Target, a DUF503 domain-containing protein from Bacteria: MFIYCLEIHLALPCFSLKEKRGIVKSITGRARNRFNVSCAEVARQDNPRVAVLGFVTISPDKGLARTALERVEDWIYEEWPDVEITGEDISLV
Starting binder, a nanobody (VHH): QVQLVESGGGLVQAGGSLRLSCAASGSISGLVLMGWYRQAPGKQRELVAAIMKRGTTNYADSVKGRFTISRDNAKNTVYLQMNSLKPGDTAVYYCNLILLVNREFQEYWGQGTQVTVSS

Co-folded model of the target and the binder:
Amino acid sequence: MFIYCLEIHLALPCFSLKEKRGIVKSITGRARNRFNVSCAEVARQDNPRVAVLGFVTISPDKGLARTALERVEDWIYEEWPDVEITGEDISLV
Amino acid sequence: QVQLVESGGGLVQAGGSLRLSCAASGSISGLVLMGWYRQAPGKQRELVAAIMKRGTTNYADSVKGRFTISRDNAKNTVYLQMNSLKPGDTAVYYCNLILLVNREFQEYWGQGTQVTVSS
């Protein structure tokens, strides 16, 4: 069995933590419903201009696990055009 | 390290215009966000305008339609065009950069430039 993690770094169009929490909750909540992932904001919770999100998935197949996380990244890019992906890392756990 | 050089502040009559510049130098390969904050005497520093690496801009409600943020990627310089200035825009304006280096966001500040708007 394989566990893969996506760590994704975002720049946000936000001026307040309330506005940021709305965007982050929308991304993570919708991701849990659309993909086989567990996810959360994992750092920088006190800065409204940036976010660090983590996504994990489990699969019997390395290729399927990695591809699932790449689809999460593509989905964020497509659905939140005002959010900029500034960095990403997909790694085997 | 990163150095920020701000310029373009000064004294201006209400209704006038100023253009602030912030030139970034040093180890800036991880640059992801640039922006302007301001701080009036006795008040909290507030974000005024921000521009992302790919060009998306955002503004505080108090300056929308009057201020325009832009950047020159070749010069690593961010500008703030301030039109229709009001006495309430009087503040020290700070340039701010956020870099992503080794999977960690790092934040840098300029020394500030004074903008004074007389009535």

Binder residues were numbered sequentially along the chain shown, not by an antibody scheme. Every structure and every binding effect described here was computed; none was measured.

The modelled site combined target strands, carrying Glu7, His9, Ala11, Val50, Val52, Glu84, Thr86 and Asp89, with loops carrying Pro13, Phe15, Arg44, Asn47 and Arg49. It therefore offered greasy patches, acidic residues and two arginines. The binder met it with all three CDRs and a few framework residues. In CDR3, Phe105 lay against His9, Val50 and Val52, while Arg103 paired with Glu7 and Asp89. CDR2 covered Pro13, Phe15 and Glu84, and CDR1 reached Ala11, Arg49 and Thr86.

Each step below was tested on the incumbent, the best design up to that point. A swap was carried forward only if it was predicted to improve on the incumbent.

**Step 1: Glu107Met**

Glu107, late in CDR3, only grazed the target's Asn47. The swap replaced its acidic side chain with a neutral, greasy one.

Annotation for the binder: Glu107Met was predicted to make it bind the target far worse, and the starting design remained the incumbent. The variant could not be placed reliably, so there were no new contacts to read. Loss of a negative charge close to a basic part of the target may have contributed.

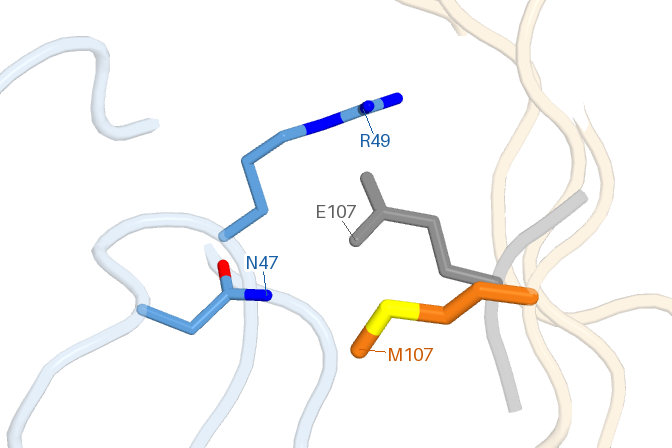
Glu107Met, with the old side chain in gray, the new one in orange and target residues Asn47 and Arg49 in blue, the variant laid onto the earlier design's pose. The close-ups each come from a single predicted structure, whose polar contacts are dashed; the text goes by what most predictions agree on, which may be fewer bonds.

**Step 2: Arg103Asn**

Arg103 in CDR3 formed salt bridges with the target's Glu7 and Asp89, packed on Asp89, and hydrogen-bonded to His9 through its backbone.

Variant Arg103Asn behaved in the computation as a severely compromised binder, and the incumbent stood. Asn103 kept the backbone bond to His9 and packed on that residue, but both salt bridges were gone. Asparagine carries no charge, which probably left the two target acids without a partner.

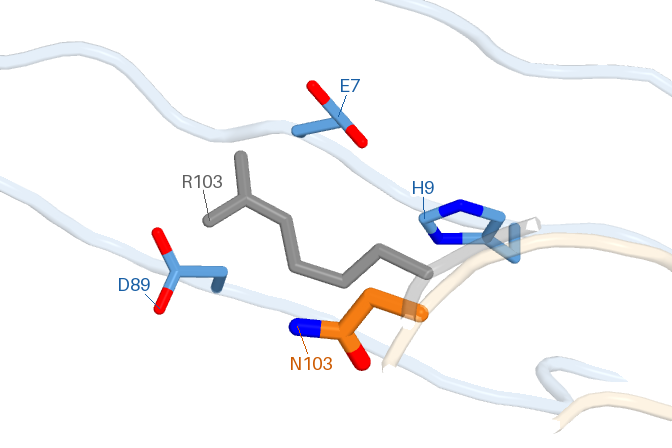
Arg103Asn beside target residues Glu7, His9 and Asp89.

**Step 3: Gly35Trp**

Gly35, at the end of CDR1, had only slight contact with the target's Arg49. The swap put the largest natural side chain where there had been none.

For the binder in complex with the target, the Gly35Trp variant was predicted to be an affinity-reducing change, and it was not kept. Trp35 packed on Arg49, and CDR2 gained contacts with Phe15, Tyr77 and Glu84. However, Leu33 no longer packed on Arg49, and Arg103 lost its backbone bond to His9. The bulk of tryptophan probably disturbed its neighbours.

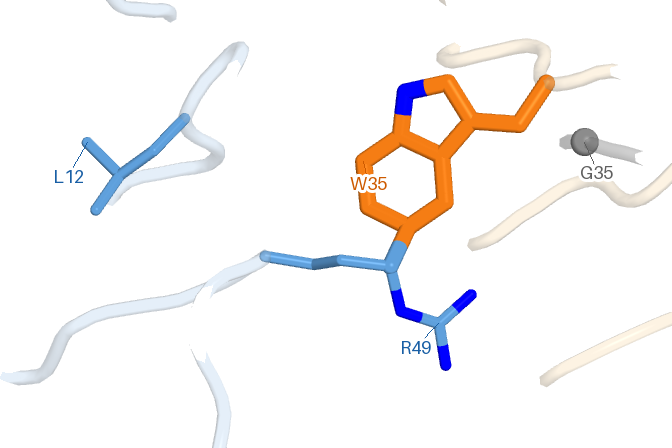
Gly35Trp near target residues Leu12 and Arg49.

**Step 4: Ser29Glu**

Ser29, early in CDR1, had no steady contact with the target. The swap introduced a longer, negatively charged side chain.

There was reason to expect, from the modelling, that Ser29Glu made binding to the target stronger, and it became part of the incumbent. Glu29 made no steady contact either. Elsewhere, Leu33 stopped packing on Ala11 and Tyr37 lost its hydrogen bond to Arg49. The contacts therefore do not explain the gain.

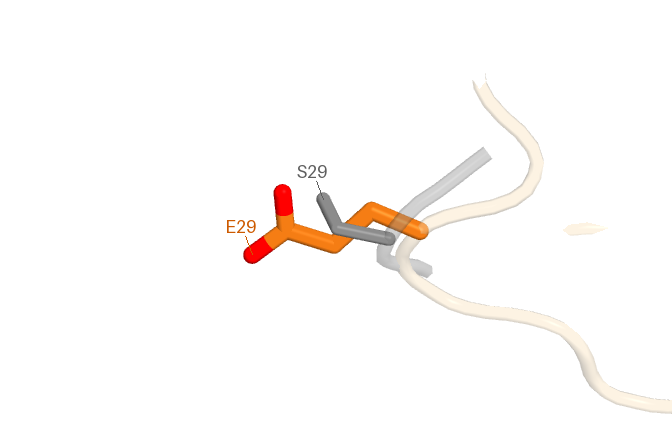
Ser29Glu, with no target residue close enough to be drawn.

**Step 5: Glu107Thr**

Glu107 was swapped again, this time for a small, neutral, polar residue. In the incumbent it lightly touched the target's Arg44 and Asn47.

Interface score for Glu107Thr against the target: likely far worse than that of the incumbent, which was retained. Again no dependable placement emerged, so the new contacts are unknown. Like methionine, threonine lacks the negative charge that could complement Arg44.

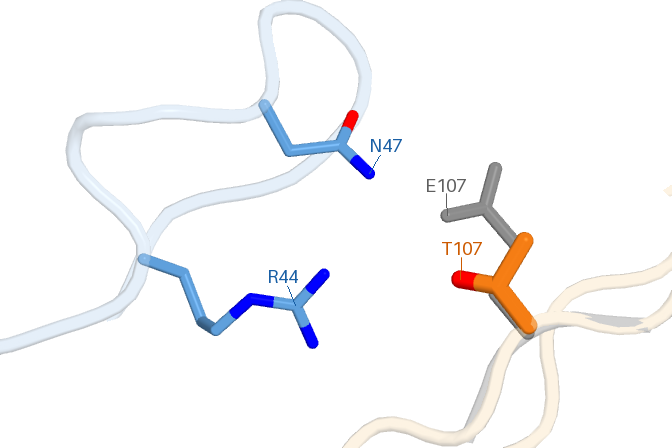
Glu107Thr near target residues Arg44 and Asn47, the variant laid onto the earlier design's pose.

**Step 6: Phe105Tyr**

Phe105 in CDR3 packed on the target's His9, Arg44, Val50 and Val52, and its backbone hydrogen-bonded to Arg44. The swap kept the aromatic ring and added a hydroxyl.

Annotation for the binder: Phe105Tyr was predicted to make it bind the target far worse, so the incumbent was unchanged. Tyr105 kept the packing and gained a hydrogen bond to His9, while Tyr37 and Asn96 bonded to Arg49. Against that, the backbone bond to Arg44 disappeared, as did contacts made by Ile98, Leu100 and Arg103. The added polar group may have suited this largely greasy surface poorly.

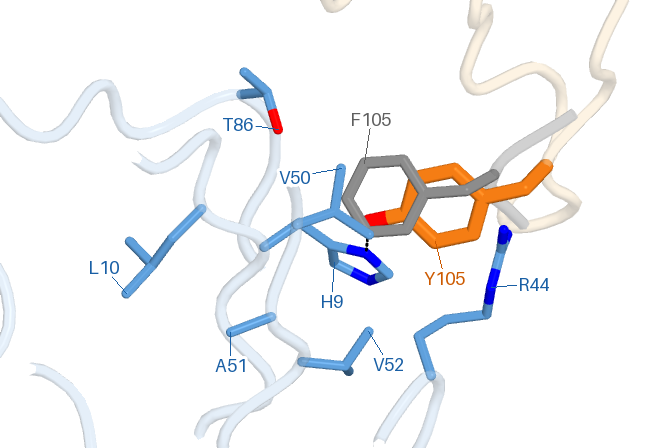
Phe105Tyr among target residues His9, Leu10, Arg44, Val50, Ala51, Val52 and Thr86.

**Step 7: Val32Gln**

Val32 in CDR1 packed on the target's Thr86. The swap replaced a greasy side chain with a longer polar one.

Variant Val32Gln behaved in the computation as a binder equivalent to the incumbent, and was not carried forward. Gln32 held no steady contact, but Leu31 now packed on Thr86, Leu33 packed on Ala11 instead of Arg49, and the Met34 backbone bonded to Arg49. These replacements may have offset the loss.

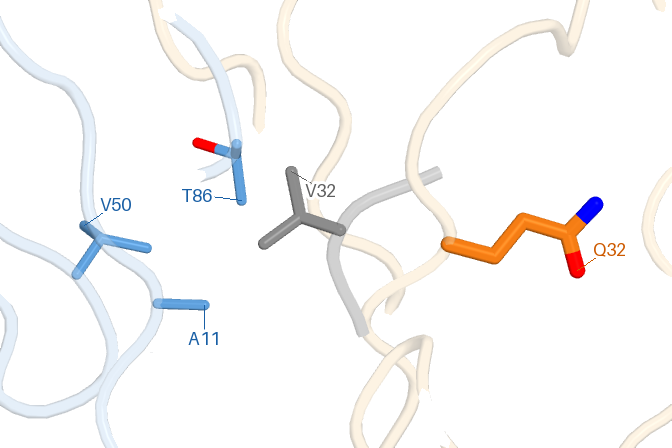
Val32Gln near target residues Ala11, Val50 and Thr86.

**Step 8: Leu33Ser**

Leu33 in CDR1 packed on the target's Arg49. The swap exchanged a greasy side chain for a small polar one.

For the binder in complex with the target, the Leu33Ser variant was predicted to be an affinity-enhancing change, and it joined Ser29Glu in the incumbent. Ser33 hydrogen-bonded to Arg49, as did Tyr37 and Asn96, and Ile98 packed on it; Met52 lost its packing on Leu12. A polar side chain probably suited the charged arginine better than leucine did.

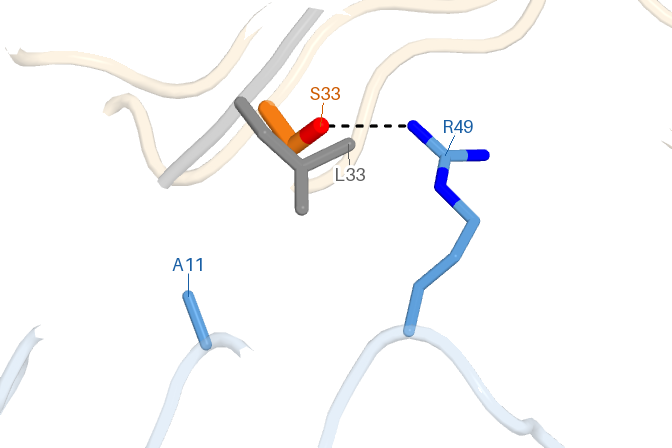
Leu33Ser beside target residues Ala11 and Arg49.

**Step 9: Phe105Val**

Phe105 was tested again, still packed on His9, Arg44, Val50 and Val52 and bonded to Arg44 through its backbone. Valine is greasy too, but smaller and not aromatic.

There was reason to expect, from the modelling, that Phe105Val made binding to the target far weaker, and the incumbent held. The variant had no trustworthy placement, so its contacts cannot be compared. Valine was probably too small to fill the space left by the ring.

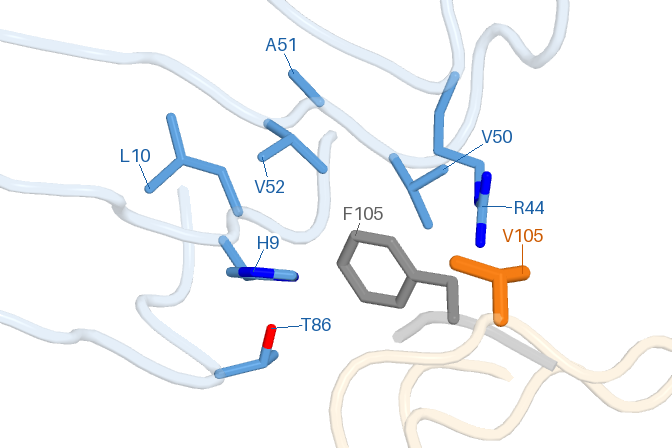
Phe105Val among target residues His9, Leu10, Arg44, Val50, Ala51, Val52 and Thr86.

**Step 10: Ala50Leu**

Ala50, at the start of CDR2, lightly touched the target's Phe15 and Arg49. The swap enlarged a small greasy side chain.

Interface score for Ala50Leu against the target: likely better than that of the incumbent, so the swap was carried forward. Leu50 packed on Pro13 and Phe15. Val32 gained Ala11, Met52 regained Leu12, and the Met34 backbone bonded to Arg49, while Asn58 lost its packing on Pro13. The larger greasy surface probably matched the proline and phenylalanine.

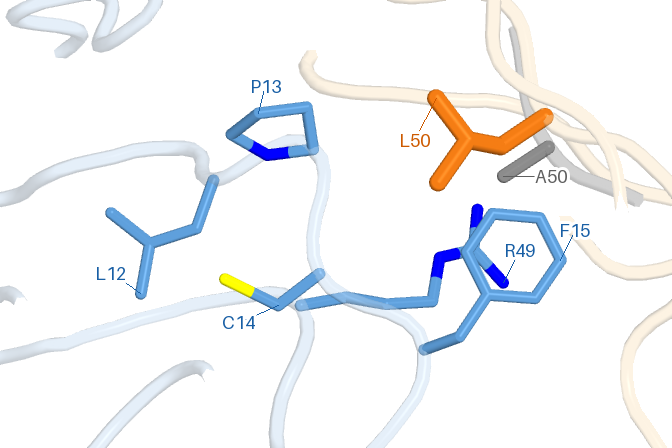
Ala50Leu near target residues Leu12, Pro13, Cys14, Phe15 and Arg49.

**Step 11: Ser33Thr**

Ser33, introduced in Step 8, hydrogen-bonded to the target's Arg49. Threonine kept the hydroxyl and added a methyl group.

Annotation for the binder: Ser33Thr was predicted to make it bind the target no differently, and the incumbent kept its serine. Thr33 made the same hydrogen bond to Arg49. The shared hydroxyl probably mattered more than the extra methyl.

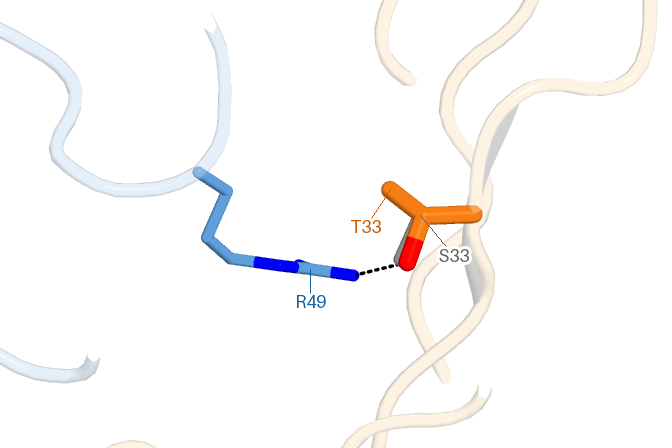
Ser33Thr beside target residue Arg49.

**Step 12: Gly35Asn**

Gly35 still had only slight contact with the target's Arg49. This swap added a medium-sized, neutral polar side chain.

Variant Gly35Asn behaved in the computation as a compromised binder, and was set aside. Asn35 touched Arg49 no more than glycine had, and the neighbouring Met34 lost its backbone bond to that arginine. As with tryptophan, adding a side chain here may have disturbed the surrounding loop.

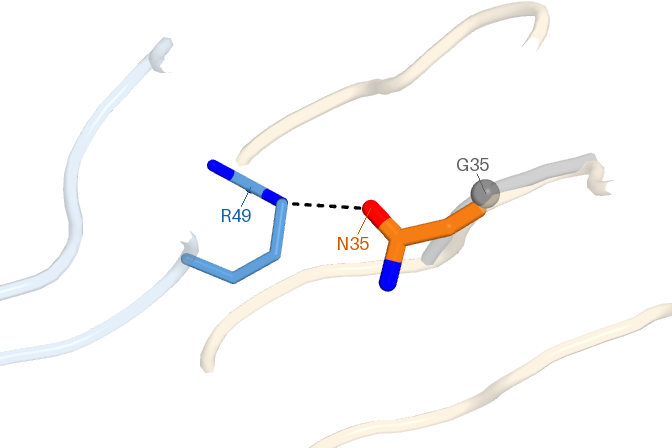
Gly35Asn near target residue Arg49.

**Step 13: Leu100Phe**

Leu100 in CDR3 packed on the target's His9 and Thr86. The swap replaced it with a larger, aromatic residue.

For the binder in complex with the target, the Leu100Phe variant was predicted to be an affinity-reducing change, and the incumbent stayed. Phe100 kept both contacts and added Gly87, and Leu50 packed on Arg49. Yet Met34 and Arg103 lost backbone bonds to Arg49 and His9, and Leu47 stopped packing on Arg49. The larger ring may have cost more around it than it gained.

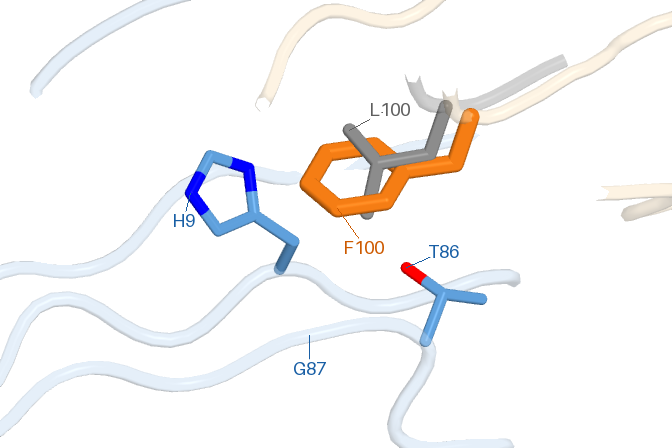
Leu100Phe near target residues His9, Thr86 and Gly87.

**Step 14: Arg54Ser**

Arg54 in CDR2 packed on the target's Glu84 and hydrogen-bonded to it through its backbone. The swap removed a long, charged side chain.

There was reason to expect, from the modelling, that Arg54Ser made binding to the target neither stronger nor weaker, so arginine was kept. Ser54 still hydrogen-bonded to Glu84, which may have made up for the lost packing.

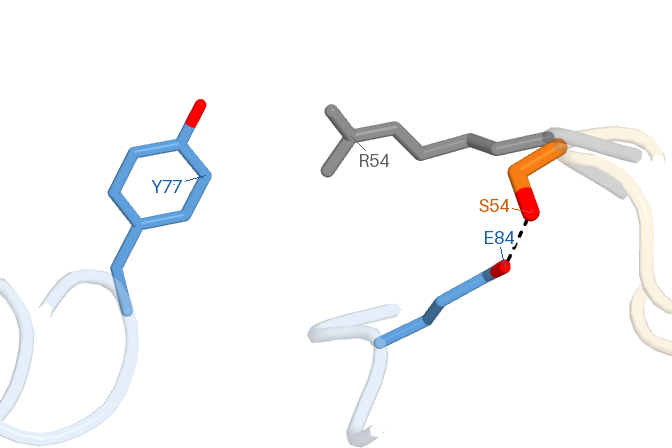
Arg54Ser near target residues Tyr77 and Glu84.

**Step 15: Tyr59Asn**

Tyr59, near the end of CDR2, lightly touched the target's Phe15. The swap replaced an aromatic side chain with a smaller polar one.

Interface score for Tyr59Asn against the target: likely equal to that of the incumbent, which was left as it was. Asn59 touched Phe15 just as lightly. With so little contact before or after, the ring probably contributed little.

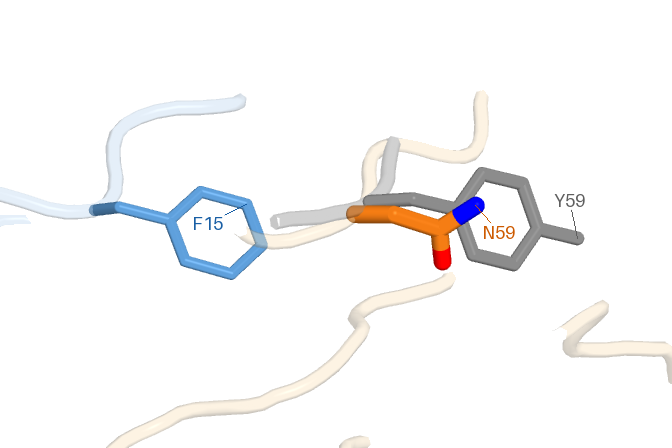
Tyr59Asn near target residue Phe15.

**Step 16: Glu107Ser**

By this stage Glu107 formed a salt bridge with the target's Arg44 and a hydrogen bond with Asn47. Serine is small, polar and uncharged.

Annotation for the binder: Glu107Ser was predicted to make it bind the target far worse, and the incumbent survived. Ser107 held no steady contact. Ser33 and the Met34 backbone also lost their bonds to Arg49, and Val32 left Ala11, despite new CDR2 contacts with Arg49, Tyr77 and Glu84. Loss of the charge pairing with Arg44 is the likeliest reason.

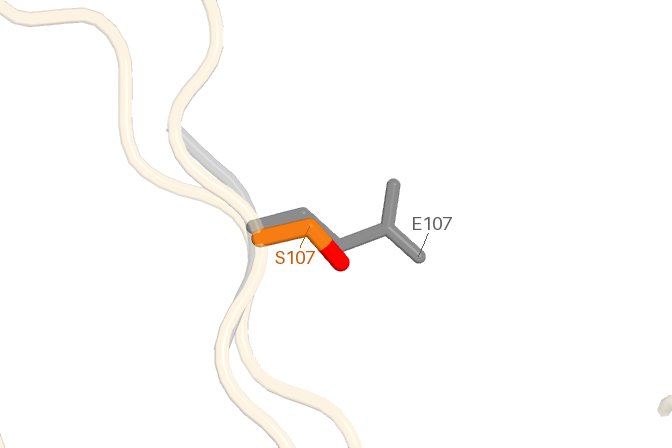
Glu107Ser, the old binder laid onto the new pose, with no target residue close enough to be drawn.

**Step 17: Gly35Lys**

Gly35, again in slight contact with the target's Arg49, was swapped for a long, positively charged residue.

Variant Gly35Lys behaved in the computation as a severely compromised binder, and was not adopted. Lys35 touched Arg49 only lightly. Arg54 gained contacts with Tyr77 and Pro81, but Ser33 and the Met34 backbone lost their bonds to Arg49, and Val32 lost Ala11. Besides adding bulk, lysine placed a positive charge near another, which probably repelled it.

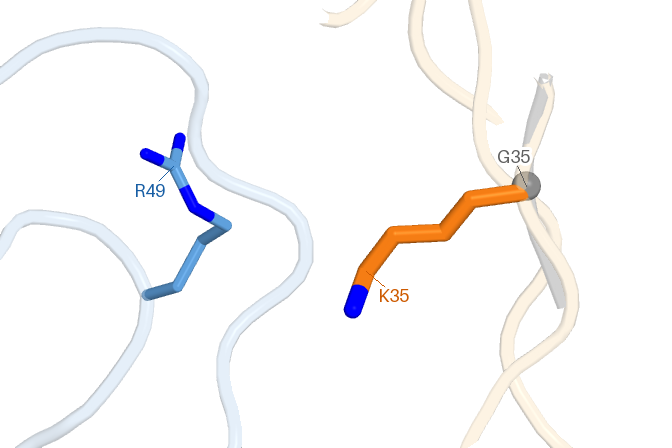
Gly35Lys near target residue Arg49, the old binder laid onto the new pose.

**Step 18: Leu50Gln**

Leu50, introduced in Step 10, packed on the target's Pro13 and Phe15. Glutamine is similar in size but polar.

For the binder in complex with the target, the Leu50Gln variant was predicted to be an affinity-reducing change, and leucine was retained. Gln50 hydrogen-bonded to Arg49 and to the backbone of Leu12, and packed on Arg49. Arg54 also formed a salt bridge with Glu84. Still, the packing on Pro13 and Phe15 was lost, and so was the Met34 backbone bond to Arg49. The new polar contacts probably did not repay the lost greasy ones.

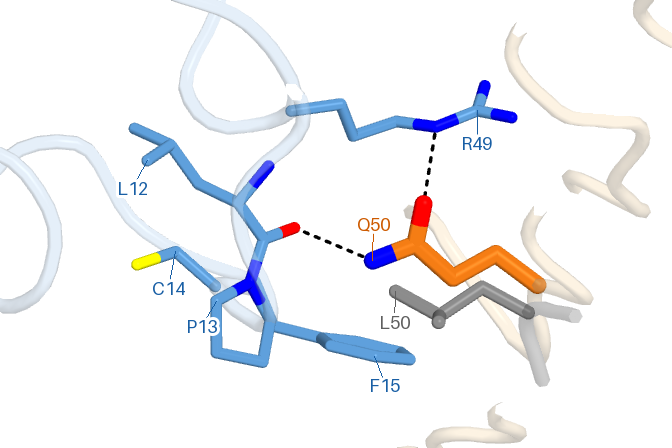
Leu50Gln near target residues Leu12, Pro13, Cys14, Phe15 and Arg49.

**Final design**

The last incumbent was the best design overall. It carried Ser29Glu/Leu33Ser/Ala50Leu and was predicted to bind far better than the starting binder.

Final binder: QVQLVESGGGLVQAGGSLRLSCAASGSIEGLVSMGWYRQAPGKQRELVALIMKRGTTNYADSVKGRFTISRDNAKNTVYLQMNSLKPGDTAVYYCNLILLVNREFQEYWGQGTQVTVSS

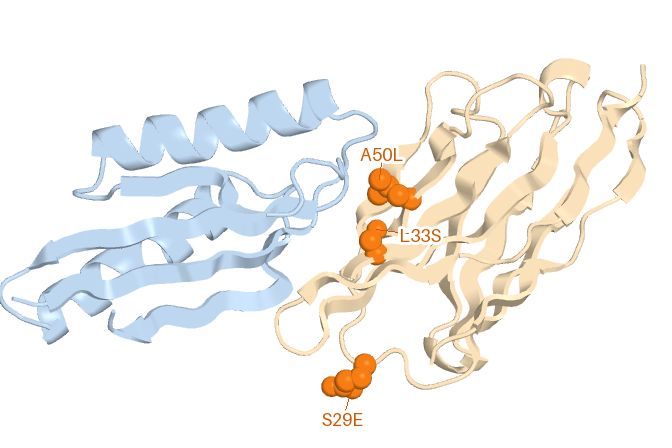
The whole final complex, with the target in pale blue, the binder in pale orange, and the side chains that differ from the start, Glu29, Ser33 and Leu50, as orange spheres.

**What this target wants from a binder**

The predictions favored a CDR3 anchored by three residues. Position 107 wanted the acid glutamate facing Arg44 and Asn47: methionine, threonine and serine were all predicted to be far worse. Position 105 wanted phenylalanine against His9, Val50 and Val52, since neither an added hydroxyl nor a smaller greasy side chain was tolerated. Position 103 favored arginine between Glu7 and Asp89, although only asparagine was tried instead. At position 100, leucine was preferred to phenylalanine.

Around Arg49, a small hydroxyl residue at position 33 was favored, with serine and threonine equivalent and serine better than leucine. Position 50 favored leucine against Pro13 and Phe15, ahead of both alanine and glutamine. Position 35 was best left as glycine: tryptophan and asparagine were predicted to weaken binding, and lysine to weaken it most.

Positions 32, 54 and 59 tolerated the single swap tried at each, so they may offer room for other needs. Glutamate at position 29 was favored over serine, but no contact explains why, so that lesson should be carried to other designs with caution.

Overall, the predictions favored matching charge with opposite charge and greasy surface with greasy side chains of the right size. They disfavored removing the charges at 103 and 107, altering the ring at 105, and adding a side chain at 35. A new contact was no guarantee of a gain, as Phe105Tyr, Leu100Phe and Leu50Gln each showed.